The target was a RING-type domain-containing protein from Bacteroidota, or possibly one domain of it: MSQKFVECGQHGKQEMALICTHLAHSVSGDTPLGFHEHDEGDMGRPDAWCDQCNMVLDKAETEDELDEWFTSCDHKIVCVNCWDEVKIQNINTSDE

The starting binder was a nanobody, numbered sequentially here rather than by an antibody scheme: QVQLQESGGGLVQAGGSLRLSCAASGNIASILETGWYRQAPGKERELVASIYIDYNTKYADSVKGRFTISRDNAKNTVYLQMNSLKPEDTAVYYCAAERRRYSKSYYYSAESEDYWGQGTQVTVSS

Co-folded model of the target and the binder:
């Protein structure tokens, strides 16, 4: 597939990644929101979402409900380095 | 399934304007990107402009400042406004969309699916 890039204020021109709006607005030092990502093999950074969005996903059963879930996440484009930072900030370590 | 229907192509004099439309139907809720590509005879297809689910846009260097991509969610339509057209803009213009398809499997998985329109001819005469 074609390469996709974004201009990141902190990291310059980087490959794109997709995260839910809650992760995109998360702040270092606040309570972690959880971090979930789809299982996509060797694809770059997978789409990612927080615990709240994941609870909605768990209730979705049909393809239409999965599409509605995707829309409800209100996804934001970030760079792959921002994706990595958001993961570190929001990963739940209490589950071992 | 996503269906894309282009319109708005045609013949125009250099310096003129055209607006291309790409109407989408089907499973459109999970489209993450819609874009315009063009292919001139003897050349490879190239990205012209794209618009993402969060309204981020991208443009080829050759069209920056002259072309504008936009999206009307009420009509499920993406537009390409082409101003100050040049003979080198002559090409078949294709609308394309990338959709995420999620499935509940052993672990949540997603695939990208690409959809293409049939193309619309733009011819810019000198």

The site on the target combined a helical surface (Leu66, Asp67, Phe70), strands (Lys4, Phe5, Met16, Ile77) and loops (His38, Asp47, Trp49). All the complexes were modeled, so structures and binding outcomes alike are predictions, not measurements. Each mutant was compared with the baseline, the best design up to that point.

The first mutant was D54L/R99F. In CDR2, Asp54 lay against target Lys76 and Ile77 and hydrogen-bonded to the Ile77 backbone; in CDR3, Arg99 formed a salt bridge with target Asp67. Predicted binding was far weaker, and no reliable complex emerged. Neither hydrophobic replacement could make those polar contacts, which may explain the collapse.

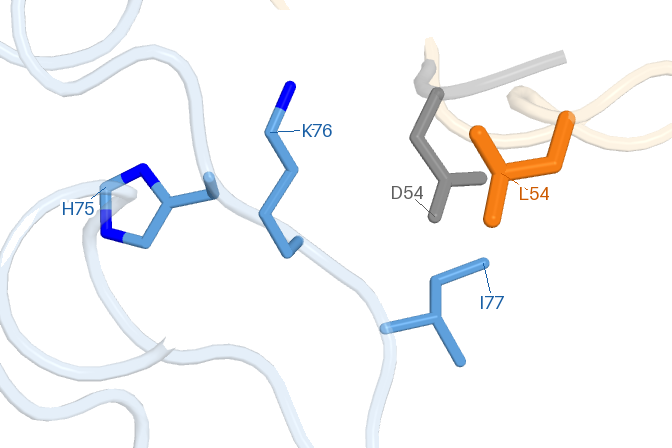
D54L beside target His75, Lys76 and Ile77, with the old side chain gray, the new one orange and target residues blue. Here and below, any dashes link polar atoms that lie close in one sampled model; only those that persist from model to model count as bonds in the text.

D54I/K58L changed Asp54 again, along with Lys58 of CDR2, which hydrogen-bonded to the backbone of target Phe5. It scored far below the baseline, also without a trustworthy pose. The shared loss of Asp54 made that position the suspect.

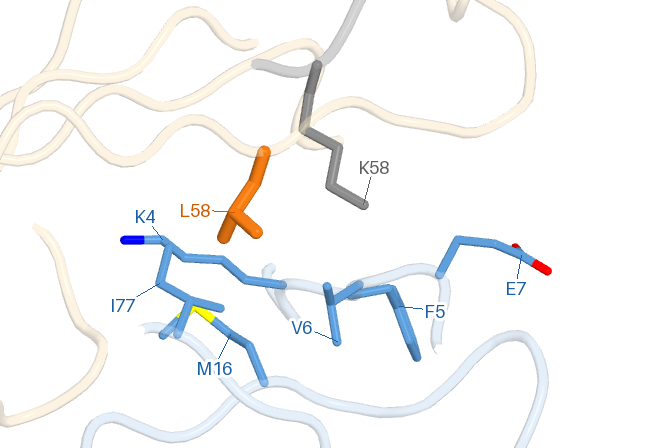
K58L with target Lys4, Phe5, Val6, Glu7, Met16 and Ile77.

In S30G/S109Y, the CDR1 serine had hydrogen-bonded to target Asp67 and touched Phe70, while the CDR3 serine only grazed target His38 and Asp39. Predicted binding was stronger, and this became the baseline. Gly30 barely reached Phe70, but Tyr109 rested on target Glu40. Added aromatic surface or a freer CDR1 backbone could have helped.

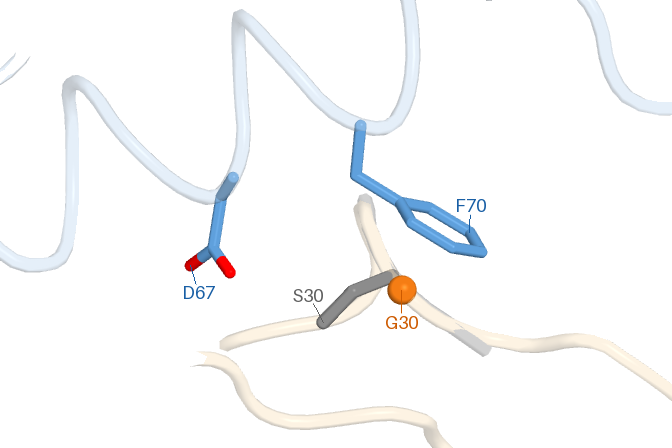
S30G with target Asp67 and Phe70.

A29S/D114S altered Ala29 of CDR1, which touched target Asp67 and made a backbone hydrogen bond to Thr71, and Asp114 of CDR3, which lay against target Met1. The pair scored below the baseline. Ser29 kept Asp67 but lost the hydrogen bond, and Ser114 had no steady partner; either loss might have mattered.

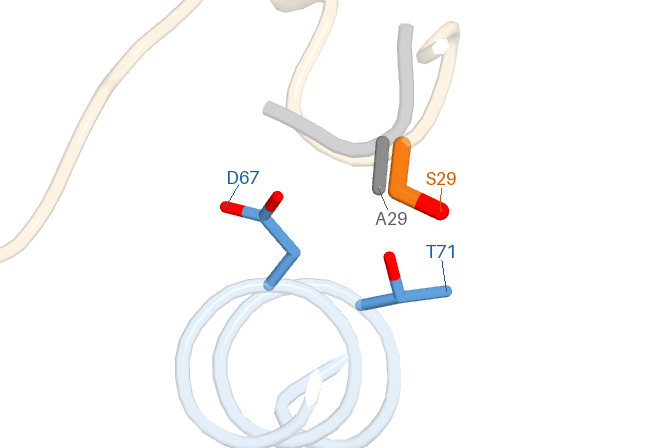
A29S with target Asp67 and Thr71.

R99Y/A110T replaced the arginine paired with target Asp67 and a CDR3 alanine nestled against target His38. Predicted binding weakened. Tyr99 merely brushed Asp67, and Thr110 left His38, just reaching target Asp47. A neutral ring probably suited this acidic spot less, though the branched threonine may also have fitted poorly.

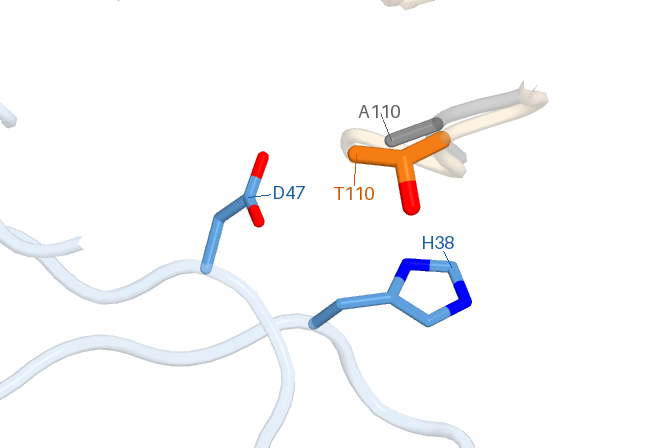
A110T with target His38 and Asp47.

D54E/Y107W lengthened the acid at target Lys76 and Ile77 and enlarged a CDR3 ring lying on target Asp39. This mutant scored below the baseline. Glu54 preserved the aspartate's contacts, but Trp107 hardly met Asp39, and binder Lys58 lost its hydrogen bond. Unlike the mutants with a hydrophobic residue at 54, it kept a credible pose, suggesting that the carboxylate mattered.

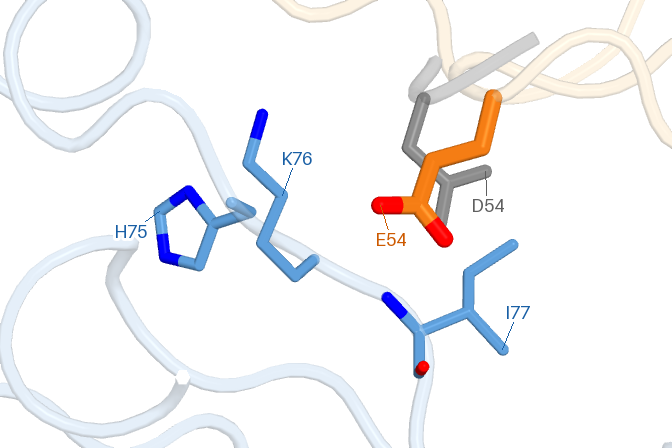
D54E with target His75, Lys76 and Ile77.

Y52N removed a CDR2 ring that spanned target Lys4, Met16 and Ile77. Predicted binding was weaker. Asn52 reached only Ile77, and binder Asp54 slipped off target Lys76, although binder Ile53 gained contact with Ile77. The small amide was apparently unable to cover this broad, largely nonpolar patch.

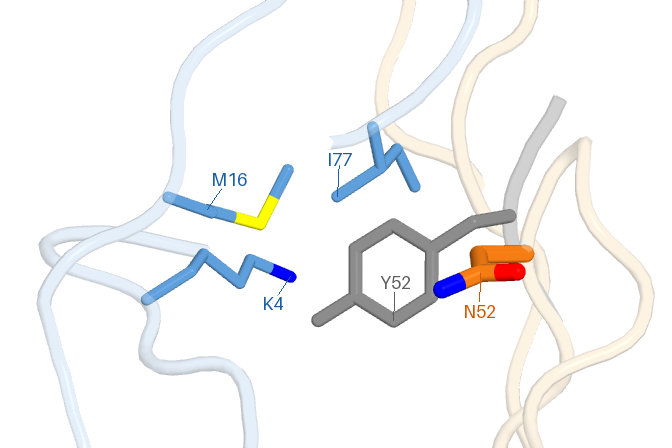
Y52N with target Lys4, Met16 and Ile77.

A29S was then tried alone, at the alanine touching target Asp67 and Thr71. It scored level with the baseline and was not kept. Ser29 again retained only Asp67, so the Thr71 bond seemed dispensable, and the earlier decline pointed to D114S or the combination.

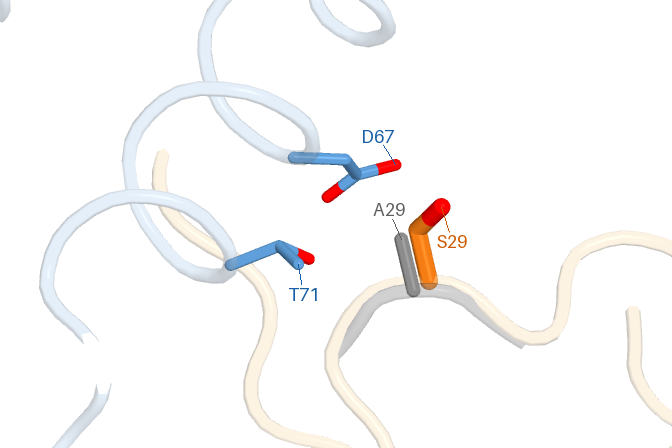
A29S as a single edit, with target Asp67 and Thr71.

G30N/E33G changed the glycine grazing target Phe70 and the CDR1 glutamate salt-bridged to target Lys4. Predicted binding came out weaker. Asn30 hydrogen-bonded to target Asp67 and met Phe70, but Gly33 had no steady contact, and binder Asp54 lost its hydrogen bond. Giving up the charge pair plausibly outweighed the gains.

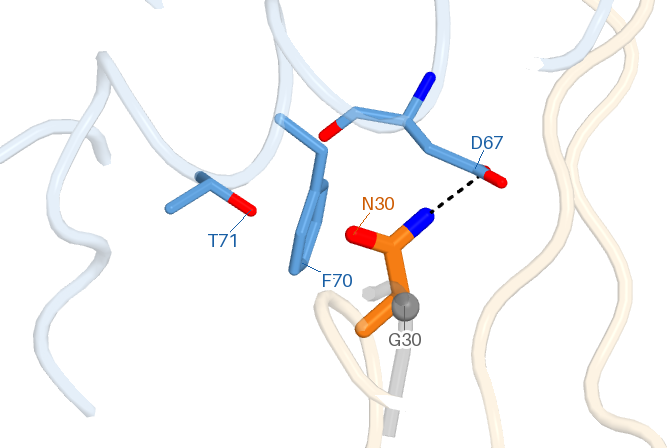
G30N with target Asp67, Phe70 and Thr71.

E33I/R100N removed that same glutamate and Arg100 of CDR3, which paired with target Asp47 and lay on Phe70. The mutant fell far below the baseline, with no dependable pose. Losing two salt bridges at once was the likely cause.

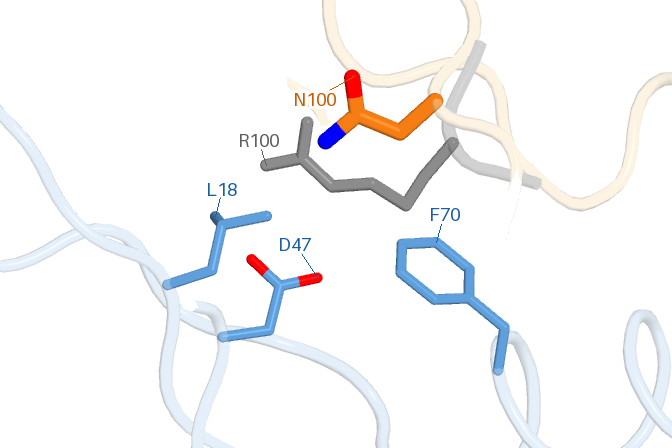
R100N with target Leu18, Asp47 and Phe70.

L32Y/D114S edited a CDR1 leucine that scarcely reached target Leu18 and the aspartate on target Met1. Predicted binding strengthened, and both edits were carried forward. Tyr32 packed against target Met16 and Leu18, while Ser114 only skimmed Met1. A larger ring filling that hydrophobic surface was the more plausible explanation, though L32Y was never tested alone.

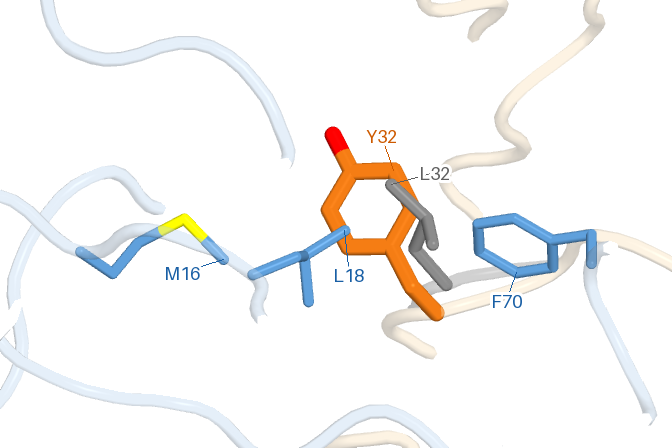
L32Y with target Met16, Leu18 and Phe70.

G30K/Y109H changed two residues now making only glancing contacts, Gly30 with target Phe70 and Tyr109 with target His38 and Asp39. It scored below the baseline. Lys30 gained a salt bridge to target Asp67, but His109 had no stable partner, binder Asn27 lost its hydrogen bond to Asp67, and binder Tyr32 left Met16. The new charge pair may have come at its neighbors' expense.

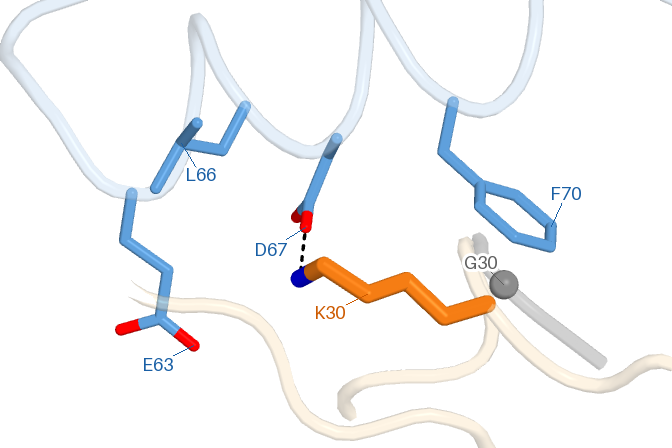
G30K with target Glu63, Leu66, Asp67 and Phe70.

E98N/Y102W involved two CDR3 residues. Glu98 had no steady contact in this baseline, whereas Tyr102 sat among target His38, Asp47, Trp49, Leu66, Trp69 and Phe70, hydrogen-bonding to Asp47. Predicted binding was weaker. Trp102 kept those neighbors but lost the hydrogen bond, Asn98 barely met target Lys4, and binder Tyr32 left Met16. The pocket probably preferred a ring carrying a hydroxyl.

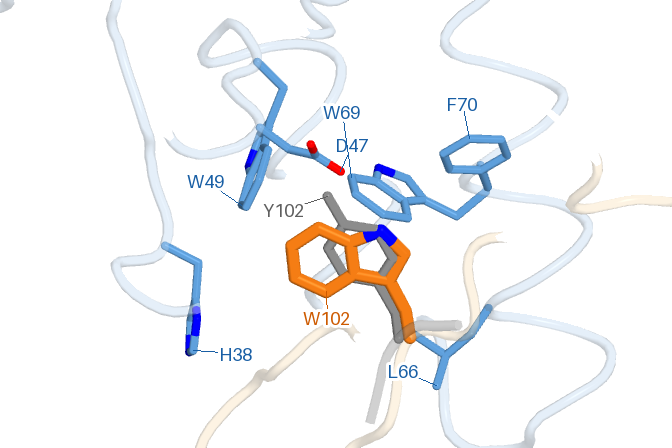
Y102W with target His38, Asp47, Trp49, Leu66, Trp69 and Phe70.

A29G removed the methyl group from the alanine resting on target Asp67. Predicted binding was essentially unchanged, and the baseline stayed. Gly29 only grazed target Asp67 and Thr71, and binder Asn27 lost its hydrogen bond, so these contacts appeared to contribute little.

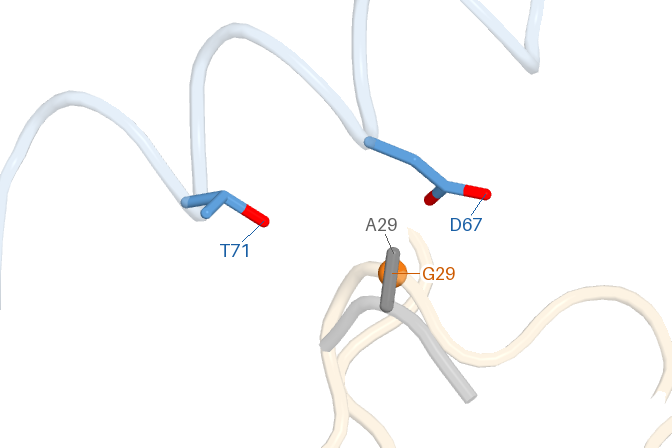
A29G with target Asp67 and Thr71.

G30L/S50H enlarged the glycine near target Phe70 and a CDR2 serine with no steady target contact. The pair scored below the baseline. Leu30 settled on target Asp67 as binder Asn27 and Ala29 lost it, binder Ile53 left target His75, and His50 found no partner. Either bulkier side chain might have shifted the loops.

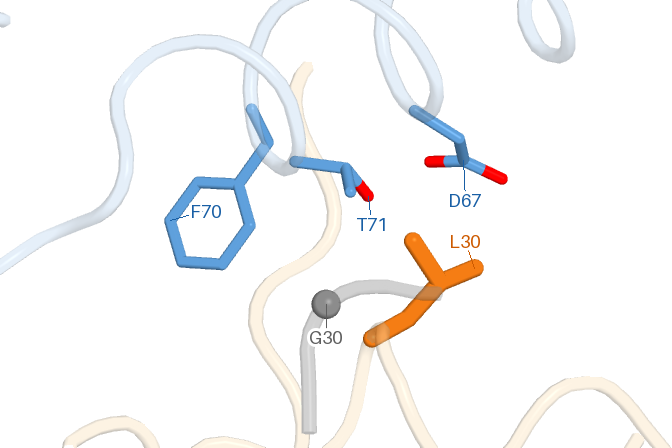
G30L with target Asp67, Phe70 and Thr71.

G30P/N56F changed that glycine and Asn56 of CDR2, which also lacked a steady contact. It roughly matched the baseline and was not adopted. Pro30 touched target Asp67, and Phe56 covered target Val6 and Met16, but binder Tyr32 exchanged Met16 for Phe70. Packing seemed to be largely redistributed.

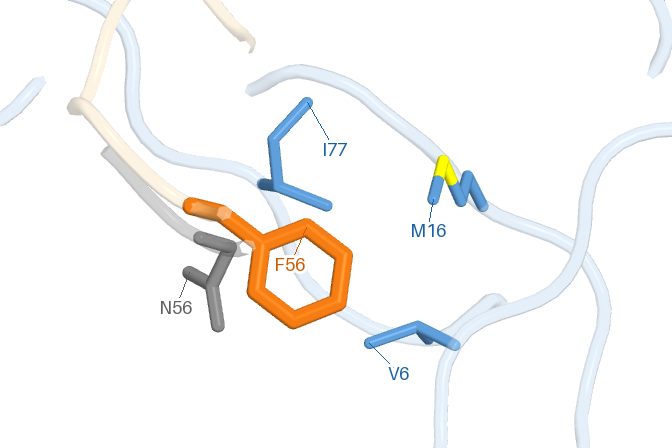
N56F with target Val6, Met16 and Ile77.

K58L came next, on its own, at a lysine that by now barely reached target Gln3 and Phe5. Predicted binding was stronger, and the edit was kept. Leu58 packed against target Phe5 and Glu7, binder Tyr52 gained Phe5, and framework Tyr37 hydrogen-bonded to target Lys4. A compact nonpolar side chain probably sat better on this strand than a loosely held lysine. This also cast suspicion on D54I for the earlier D54I/K58L result, although the baseline had since changed.

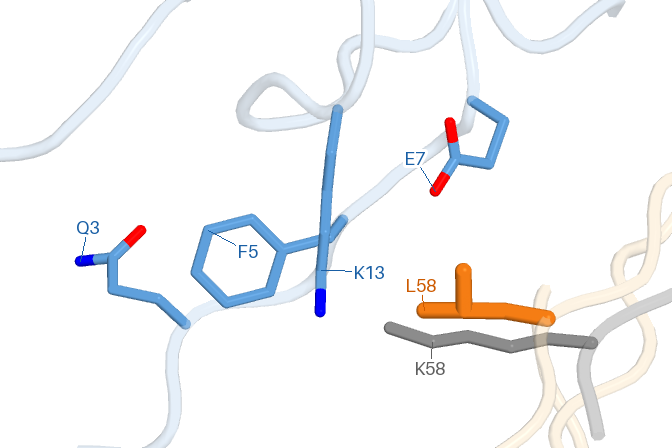
K58L with target Gln3, Phe5, Glu7 and Lys13.

The best design carried S30G/L32Y/K58L/S109Y/D114S and scored far above the start, with a confidently modeled interface: QVQLQESGGGLVQAGGSLRLSCAASGNIAGIYETGWYRQAPGKERELVASIYIDYNTLYADSVKGRFTISRDNAKNTVYLQMNSLKPEDTAVYYCAAERRRYSKSYYYYAESESYWGQGTQVTVSS

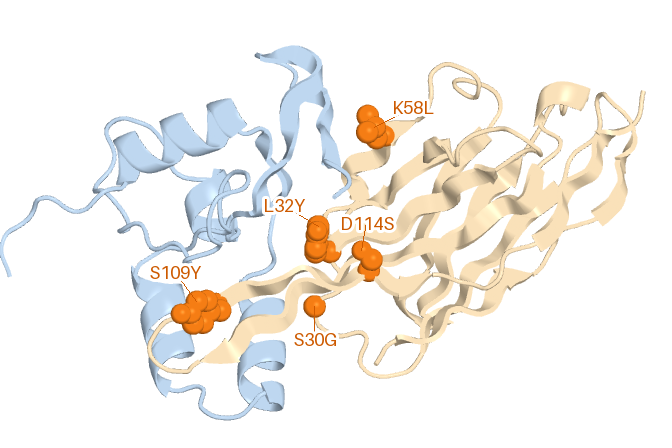
The final complex, target pale blue and binder pale orange, with side chains that differ from the start as orange spheres.

Overall, the predictions favored nonpolar packing on the target's strands, supported by matched charges. The clearest evidence came from single edits: binder Tyr52 over target Met16 and Ile77, and binder Leu58 on target Phe5. Binder Tyr32 on target Met16 and Leu18 fitted the same pattern.

Paired edits suggested keeping binder Glu33 opposite target Lys4, Asp54 at the target Ile77 backbone, Arg99 and Arg100 opposite target Asp67 and Asp47, and Tyr102 in the aromatic pocket. Binder Lys104 and Tyr108, which held the target around Leu57 and Asp58, went untested. Binder position 29 tolerated other small residues, and no mutant that replaced Gly30 scored higher. The predictions argued against shrinking Tyr52, making position 54 hydrophobic, removing those salt bridges, or adding contacts that displaced existing ones.